# Fitting a minibinder to an ABC transporter

A phenylalanine projects from a helix of the target, an ABC transporter from Coriobacteriaceae, possibly represented here by a single domain. Hydrophobic and charged side chains surround it, and a 94-residue helical minibinder is modelled against this patch.

Target sequence: MRELSIFIDESGSDDLRERYYLVAFVFHEQDIPIAEGIEKYERAVAESGLPLLPFHASPLMNGKDQFKDLGISERKRLFSLFRVMFRHLPISYKVFVFKTHRYRTLKQIADAMRREIIDFIFDNLSWFQQFDAVKIYYDGGQGSVSSALHKAIDYALAKNAVIYKPTTSSDYYLAQAADYVCTIEFTSLKYQANKQTNTDQKFFGGSTAFKKGLLKEVRKKAVPN

Starting binder: NELRRALREFYYDVVMRSPDARSSAERLQREARRYLDEEDQRFFRNLLDRLRVLYERSDMGDERVREEFVQTLFAIKRFLIEKIREKEEERRRR

Computed backbone of the complex, before any changes:
Amino acid sequence: MRELSIFIDESGSDDLRERYYLVAFVFHEQDIPIAEGIEKYERAVAESGLPLLPFHASPLMNGKDQFKDLGISERKRLFSLFRVMFRHLPISYKVFVFKTHRYRTLKQIADAMRREIIDFIFDNLSWFQQFDAVKIYYDGGQGSVSSALHKAIDYALAKNAVIYKPTTSSDYYLAQAADYVCTIEFTSLKYQANKQTNTDQKFFGGSTAFKKGLLKEVRKKAVPN
Amino acid sequence: NELRRALREFYYDVVMRSPDARSSAERLQREARRYLDEEDQRFFRNLLDRLRVLYERSDMGDERVREEFVQTLFAIKRFLIEKIREKEEERRRR
Repeated sequence: MRELSIFIDESGSDDLRERYYLVAFVFHEQDIPIAEGIEKYERAVAESGLPLLPFHASPLMNGKDQFKDLGISERKRLFSLFRVMFRHLPISYKVFVFKTHRYRTLKQIADAMRREIIDFIFDNLSWFQQFDAVKIYYDGGQGSVSSALHKAIDYALAKNAVIYKPTTSSDYYLAQAADYVCTIEFTSLKYQANKQTNTDQKFFGGSTAFKKGLLKEVRKKAVPN
Repeated sequence: NELRRALREFYYDVVMRSPDARSSAERLQREARRYLDEEDQRFFRNLLDRLRVLYERSDMGDERVREEFVQTLFAIKRFLIEKIREKEEERRRR
């Protein structure tokens, strides 16, 4: 029995001022173990004297929420440790990017997203069909987007595609990986538009350093277009 | 390639239950004729006829019917994509 897990995250959902709206799909074949990589990451965090906090790229970088008591050096170290773990994850990803100025309503973005997702499934249908089951992990967003996503996957795949919330340790780490790739791909759009923040530059450096370093590394896991 | 585009439009319209699904099916059949001999046209028509029967039933929540519907869509896609590849291979050799 071959099972595919899809972890979905999005950026820009409630911010109409954002130039882009992104949806990231992280793919993991359930049979391929990730526990060893996770244990190494957890051990590295503990050995660094740092708290083991659920990874969330934007709050971590900005020192918000559960990261408010950590200085920039500690936050960079946490980011780096997650980056090492992510590099070794047996996953691939696809990010869908929508330029918000092309649309007048959120419904128009949802319709375009539905089309892009169905086109992606169509282009890769033989790959999707090799799995006996597909589990989709998505913790909500806009209702119209959630409905479009569910209908597209459920109707197009018909392989017991059910939408779950993460419940296991592995589920949470793979959901964190979706957040990671979504944030990094969004950050790449900021660099292209010269809209990168001081915080972005503290973590990733200048445009060339970001592109040839972290971005190139992450994109080794991107599904070809 | 007009057949590949017609197939993509057909797939989308059928999956999403678009009111344009009938016209997309008709365009797909027109574009496919250039790629299919008589035997292949019969095979393709049989797949489309089966899809039509499953189309109405697949929206009613019967999981087995929905699975057959998607498998029939996949068979149509695989069949036509292979015919496109065969014709492209013939052109490359000439």

All structures are computed, as is every verdict on whether a change helps, hurts or leaves binding alone; nothing is measured. The binder's first helix lies along target Ile118 and Phe122, while its fourth reaches Leu125, Gln129 and the stretch from Asp154 to Ala158. Each variant alters the binder and is compared with the baseline, the best design so far.

## Arg8 to Tyr

What does changing Arg8 to Tyr do? The variant is expected to be a much weaker binder. In the first helix, Arg8 rests on target Phe122 and forms a salt bridge with Asp123. Tyrosine cannot supply that positive charge, which may be why no reliable binding arrangement emerges.

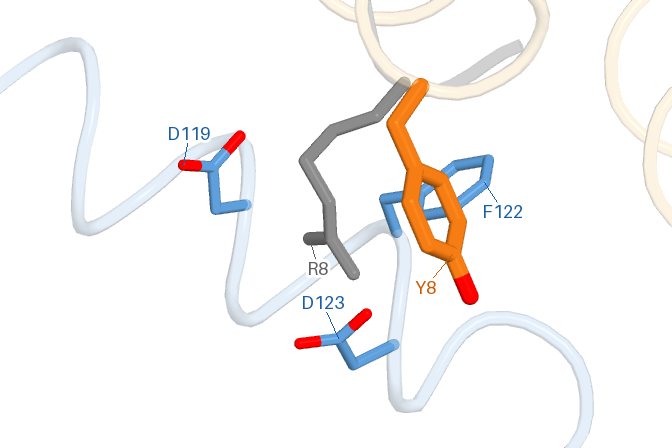
Arg8 to Tyr, overlaid on the baseline pose near Asp119, Phe122 and Asp123, with the old side chain gray, the new one orange and target residues blue. In every panel, a dashed line is a polar contact in that particular model; a bond that most other predictions lack is treated as absent in the text.

## Tyr11 to Met

Can Met stand in for Tyr11? A weaker binder is expected. The tyrosine covers target Ile118 and Phe122, whereas methionine reaches only Phe122. Despite new contacts elsewhere, binder Leu7 and Arg8 leave Phe122, and Arg8 trades Asp123 for Asp119. A broad ring seems to seat this helix better.

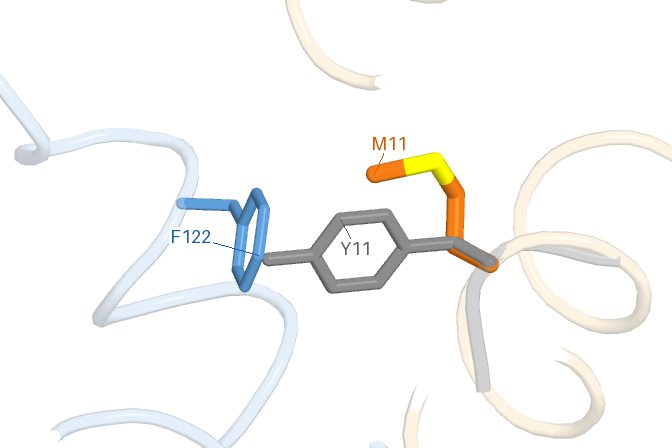
Tyr11 to Met beside target Phe122, with the old binder overlaid on the new pose.

## Gln71 to Trp

How does Gln71 to Trp fare? Predicted binding is far weaker. Gln71, in the fourth helix, hydrogen-bonds to target Gln129; with tryptophan, the binder cannot be placed with confidence. The large ring may be hard to accommodate at this polar edge.

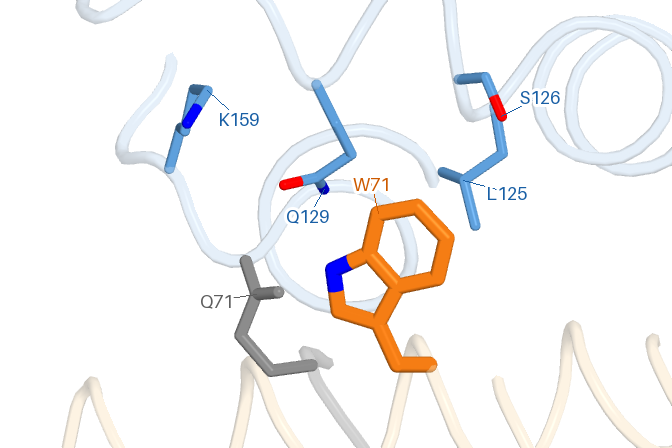
Gln71 to Trp among target Leu125, Ser126, Gln129 and Lys159.

## Arg8 to Tyr, Val15 to Arg and Arg66 to Lys

What if Arg8 becomes Tyr, Val15 becomes Arg and Arg66 becomes Lys? This is expected to be a much weaker binder, with no dependable model of the complex. Besides Arg8's contacts, the changes put at risk Val15's packing on target Tyr155 and Ala156 and Arg66's bonds to Asp154. Tyr8 alone is already damaging, so the other changes cannot be judged.

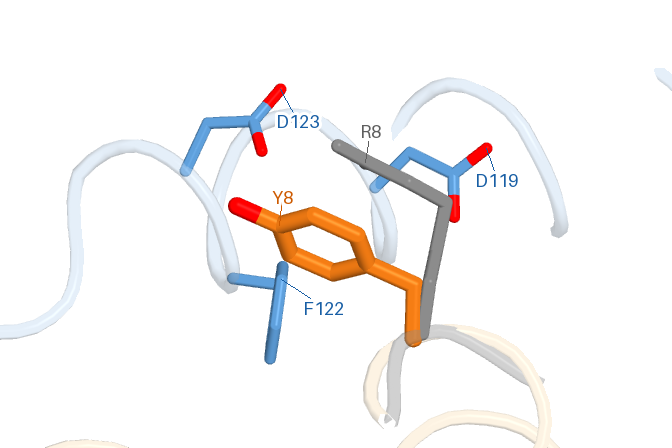
Arg8 to Tyr near target Asp119, Phe122 and Asp123, with the variant overlaid on the baseline pose.

## Glu67 to Arg

Does changing Glu67 to Arg matter? The result is expected to be a stronger binder, and it becomes the baseline. Either side chain only grazes target Ala158 from the fourth helix, so the contacts do not explain the gain. A longer-range effect of reversing the charge is possible.

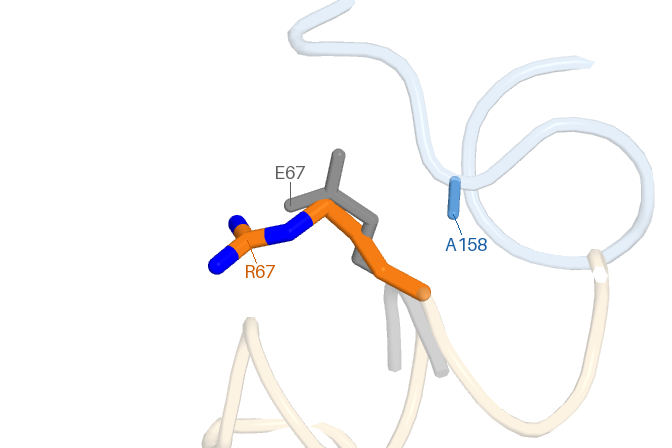
Glu67 to Arg beside target Ala158.

## Arg67 to Leu

What about Arg67 to Leu? Binding is expected to weaken, so arginine stays. Leucine also just brushes target Ala158, while binder Tyr11 loses a hydrogen bond to the Ala156 backbone. Arginine's advantage over both alternatives hints that positive charge helps here.

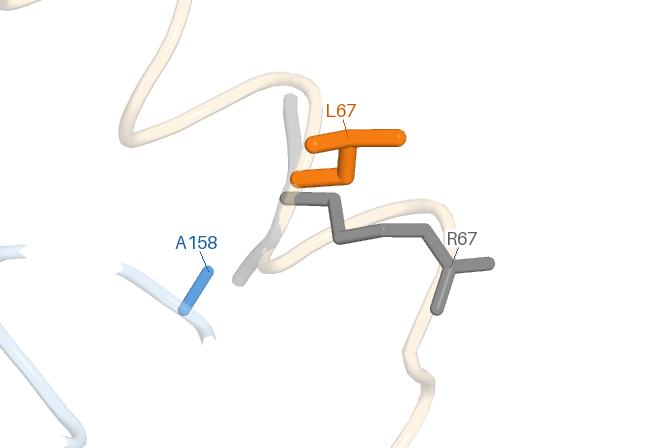
Arg67 to Leu beside target Ala158.

## Lys77 to Leu

What follows from changing Lys77 to Leu? This variant is expected to be a stronger binder and takes over as the baseline. In the fourth helix, lysine packs against target Phe122 and Leu125 and hydrogen-bonds to the Phe122 backbone. Leucine keeps only Leu125, but probably suits these greasy surroundings better than a charge does.

The binder also shifts. Its Tyr11 moves its hydrogen bond from the backbone of target Ala156 to that of Ala152, where it also packs, and its Val14 meets Tyr155. Binder Val15 leaves Ala156, and Arg66 lets go of the Asp154 backbone.

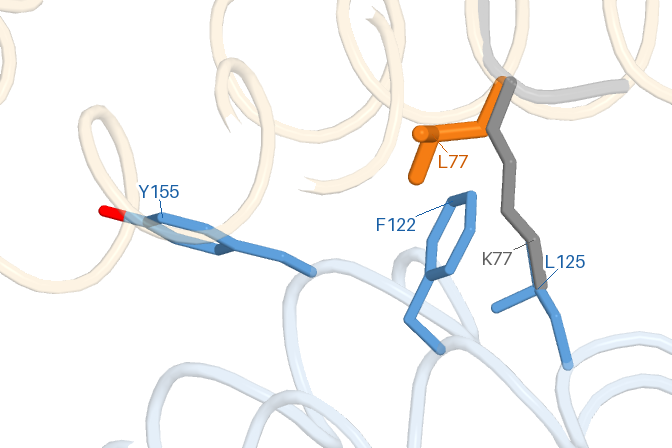
Lys77 to Leu near target Phe122, Leu125 and Tyr155, with the old binder overlaid on the new pose.

## Phe74 to Asn

How does Asn compare with Phe74? It is expected to give a weaker binder. The ring, in the fourth helix, lies against target Gln129 and Ala158. Asparagine instead hydrogen-bonds to Gln129, which in this setting apparently does not repay the lost packing.

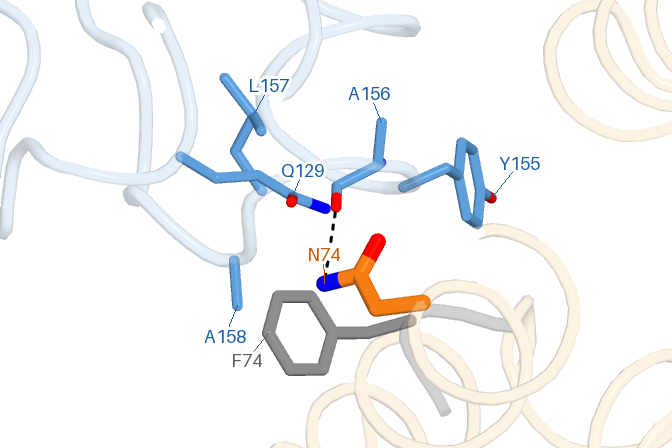
Phe74 to Asn near target Gln129 and Tyr155 through Ala158.

## Asp13 to Asn, Gln71 to Val and Phe74 to Asn

What do Asp13 to Asn, Gln71 to Val and Phe74 to Asn do together? Expected binding falls below the baseline. Positions 13 and 71 have no lasting target contact before or after, and Asn74 again trades packing for a bond to target Gln129. Binder Tyr11 also loses Ala152, and Val14 loses Tyr155. The individual effects cannot be separated.

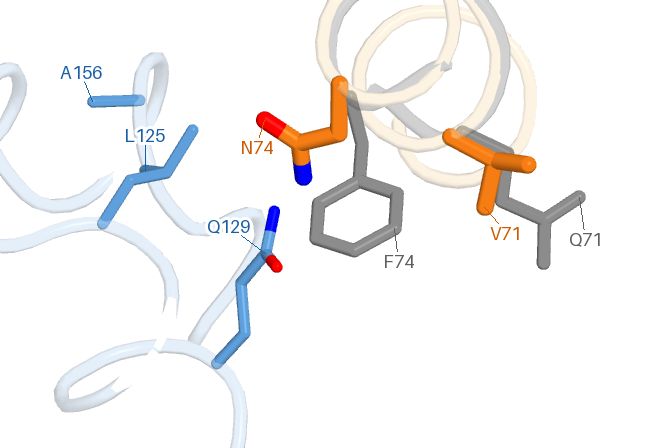
Phe74 to Asn and Gln71 to Val near target Leu125, Gln129 and Ala156, with the old binder overlaid on the new pose.

## Tyr11 to Pro, Phe69 to His and Leu73 to Tyr

Where do Tyr11 to Pro, Phe69 to His and Leu73 to Tyr lead? A far weaker binder is expected, and its placement is uncertain. In the baseline, Tyr11 spans target Ile118, Phe122 and Ala152, while Phe69 and Leu73 press on Tyr155. Proline tends to break helices and the other changes add polarity to a hydrophobic contact, so any could contribute.

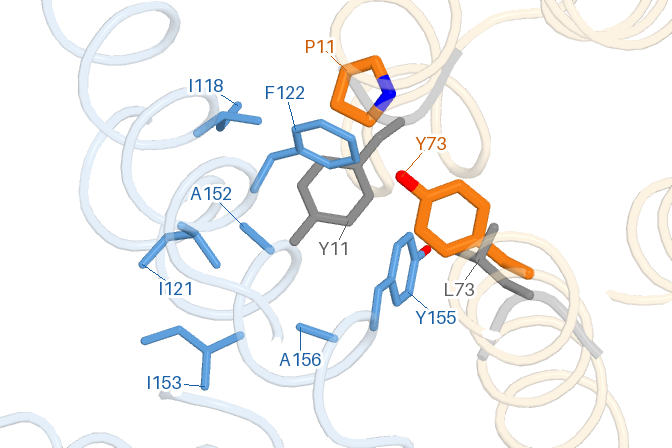
Tyr11 to Pro and Leu73 to Tyr, overlaid on the baseline pose near target Ile118, Phe122, Ala152 and Tyr155.

## Phe74 to Trp

What does Phe74 to Trp bring? The variant is expected to be a weaker binder. Tryptophan retains target Gln129 and Ala158 and adds Leu125 and Leu157. However, binder Tyr11 and Val15 return to Ala156, and the Tyr11–Ala152 and Val14–Tyr155 contacts vanish. The extra bulk may push the binder out of its preferred seating.

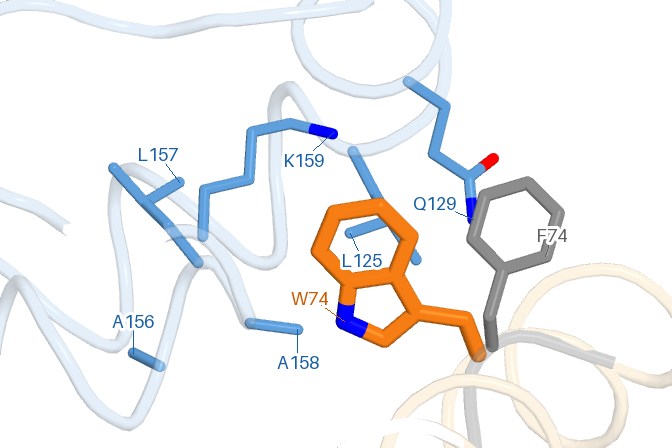
Phe74 to Trp near target Leu125, Gln129, Leu157 and Ala158, with the old binder overlaid on the new pose.

## Val70 to Met

What happens when Val70 becomes Met? Expected binding drops sharply. Both side chains pack on target Tyr155 and Ala158 from the fourth helix. Elsewhere, binder Tyr11 exchanges Ala152 for Ala156, Val14 loses Tyr155 and Phe74 gains Leu125. With these neighbors, the longer side chain may fit only by disturbing the interface.

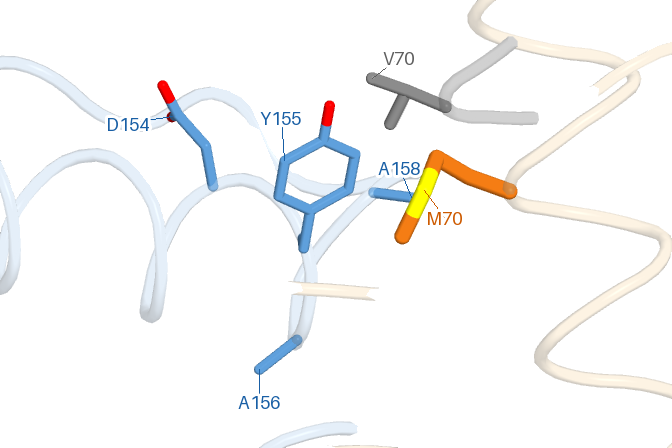
Val70 to Met near target Asp154, Tyr155, Ala156 and Ala158.

## Arg8 to His

Can His replace Arg8? It is expected to make a much weaker binder, with no trustworthy docking position. Arginine lies on target Asp119 and Phe122 and pairs with Asp123. Histidine is shorter and mostly neutral, so, as with tyrosine, the missing charge is a likely cause.

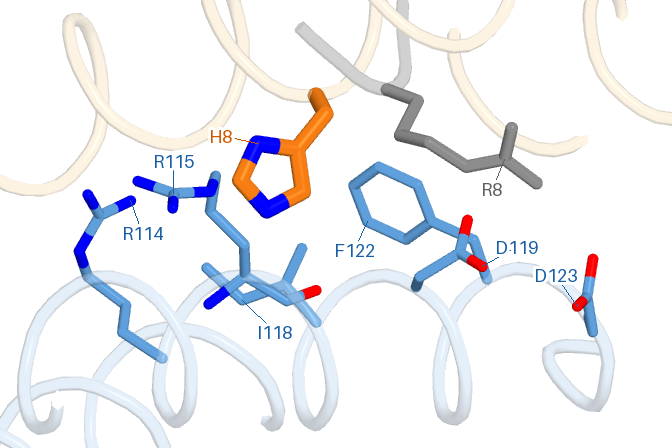
Arg8 to His near target Asp119, Phe122 and Asp123.

## Arg85 to Tyr

What is the effect of Arg85 to Tyr? A weaker binder is expected. Neither residue, late in the fourth helix, touches the target consistently. Binder Tyr11 gains packing on target Ala156, but the contacts leave the decline unexplained.

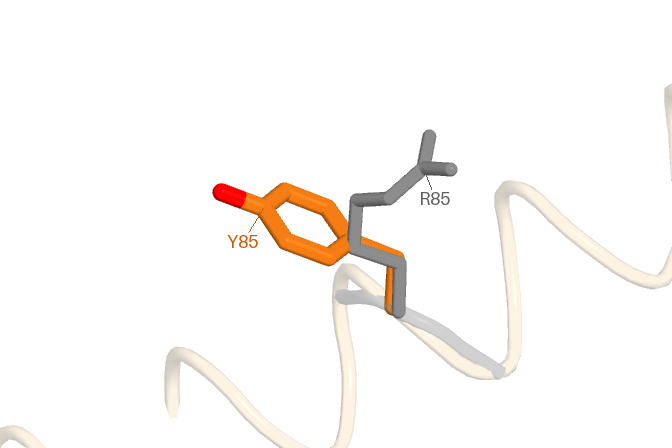
Arg85 to Tyr, with the old binder overlaid on the new pose and no target residue close enough to draw.

## Ile81 to Leu

Does Ile81 to Leu make a difference? The variant is expected to bind about equally well, and the baseline keeps isoleucine. These similar hydrophobic side chains both skim target Phe122 and Leu125, so their branching probably matters little.

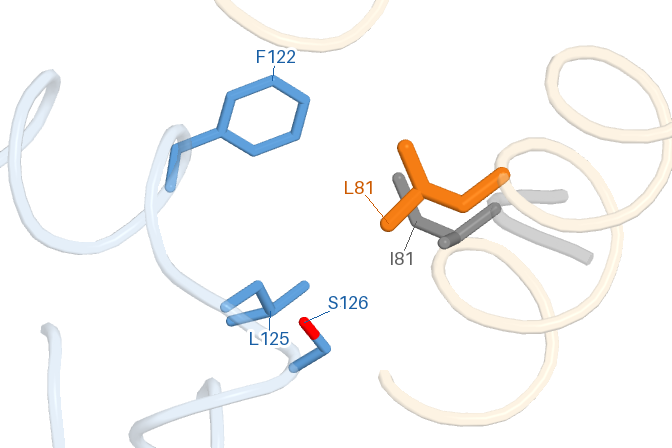
Ile81 to Leu near target Phe122, Leu125 and Ser126.

## Arg66 to Tyr, Val70 to Met and Phe74 to Asn

How do Arg66 to Tyr, Val70 to Met and Phe74 to Asn behave together? The combination is expected to be a stronger binder and becomes the baseline. Tyr66 replaces the salt bridge to target Asp154 with a hydrogen bond and packs on Asp154 and Tyr155. Met70 keeps valine's contacts and adds Asp154 and Lys159. Asn74 gives up the ring's packing on Gln129, stays against Ala158 and hydrogen-bonds to the backbone of Tyr155 and Ala156.

Met70 and Asn74 each hurt alone, so context matters. These residues occupy successive turns of one helix, and shrinking position 74 may make room for methionine. Tyr66 is never tested alone, so no single change can take the credit.

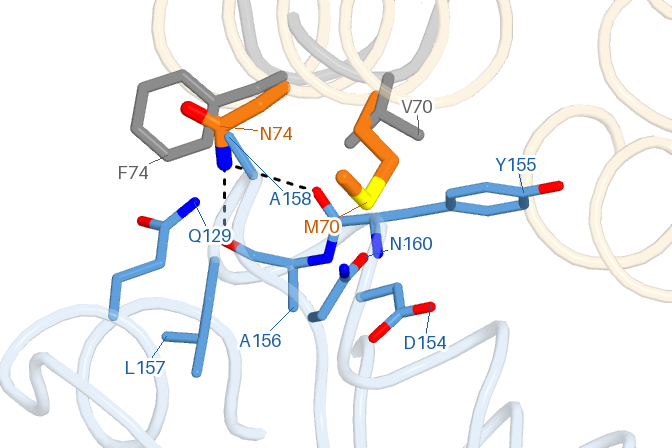
Val70 to Met and Phe74 to Asn near target Gln129 and Asp154 through Ala158.

## Tyr11 to Thr, Asn74 to Trp and Arg78 to Val

What comes of Tyr11 to Thr, Asn74 to Trp and Arg78 to Val? The prediction is a far weaker binder. Thr11 touches target Tyr155 in place of Ile118, Phe122 and Ala152. Trp74 exchanges backbone hydrogen bonds for packing on Leu125, Gln129, Ala156 and Leu157, and Val78 scarcely reaches Gln129, where arginine rests. Binder Val15 also loses Ala152, and Phe69 loses Tyr155. Several supports go at once, so the blame cannot be assigned.

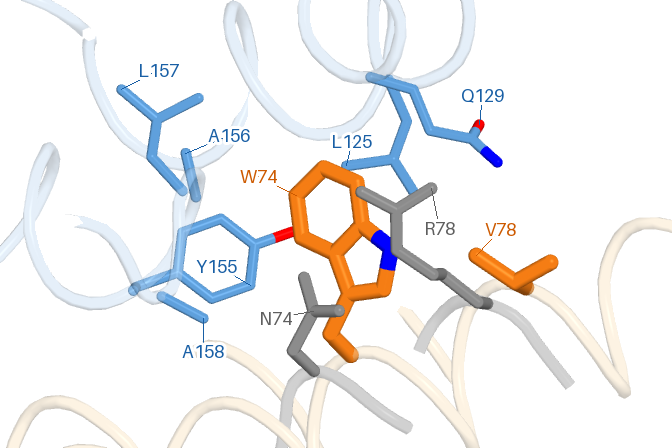
Asn74 to Trp and Arg78 to Val near target Leu125, Gln129 and Tyr155 through Ala158.

## The final design

The best design overall carries Arg66 to Tyr, Glu67 to Arg, Val70 to Met, Phe74 to Asn and Lys77 to Leu. It is expected to be a much stronger binder than the start, and its interface is confidently modelled.

Final binder: NELRRALREFYYDVVMRSPDARSSAERLQREARRYLDEEDQRFFRNLLDRLRVLYERSDMGDERVYREFMQTLNAILRFLIEKIREKEEERRRR

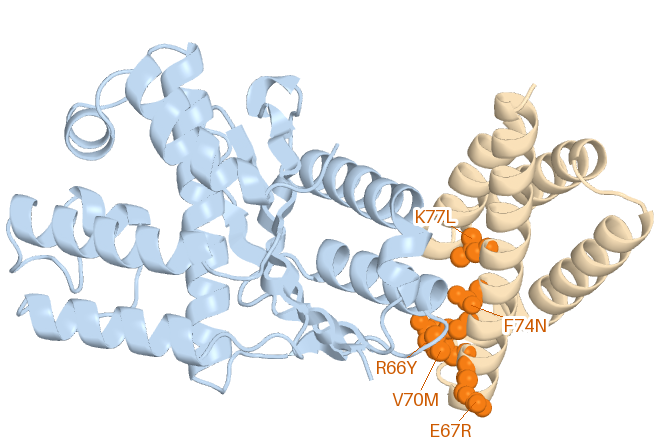
The final complex, with the target pale blue, the binder pale orange and side chains that differ from the start as orange spheres.

## What this target wants

On the binder's first helix, the predictions favor a long, positive Arg8 beside target Asp119 and Asp123, and an aromatic Tyr11 that covers Ile118 and Phe122 while bonding to the Ala152 backbone. Binder Tyr12, Val15 and Met16 complete the packing around Ile118.

On the fourth helix, they favor hydrophobic Leu77 against target Leu125 and arginine at peripheral position 67. Binder Tyr66, Phe69, Met70 and Leu73 gather around target Tyr155, with small, polar Asn74 bonding to the nearby backbone. Position 81 accepts isoleucine or leucine.

The predictions argue against losing the charge at 8 or the ring at 11, placing tryptophan at 71 or 74, and putting tyrosine at 85. They favor Met70 and Asn74 only as part of the set with Tyr66, and disfavor either one introduced alone.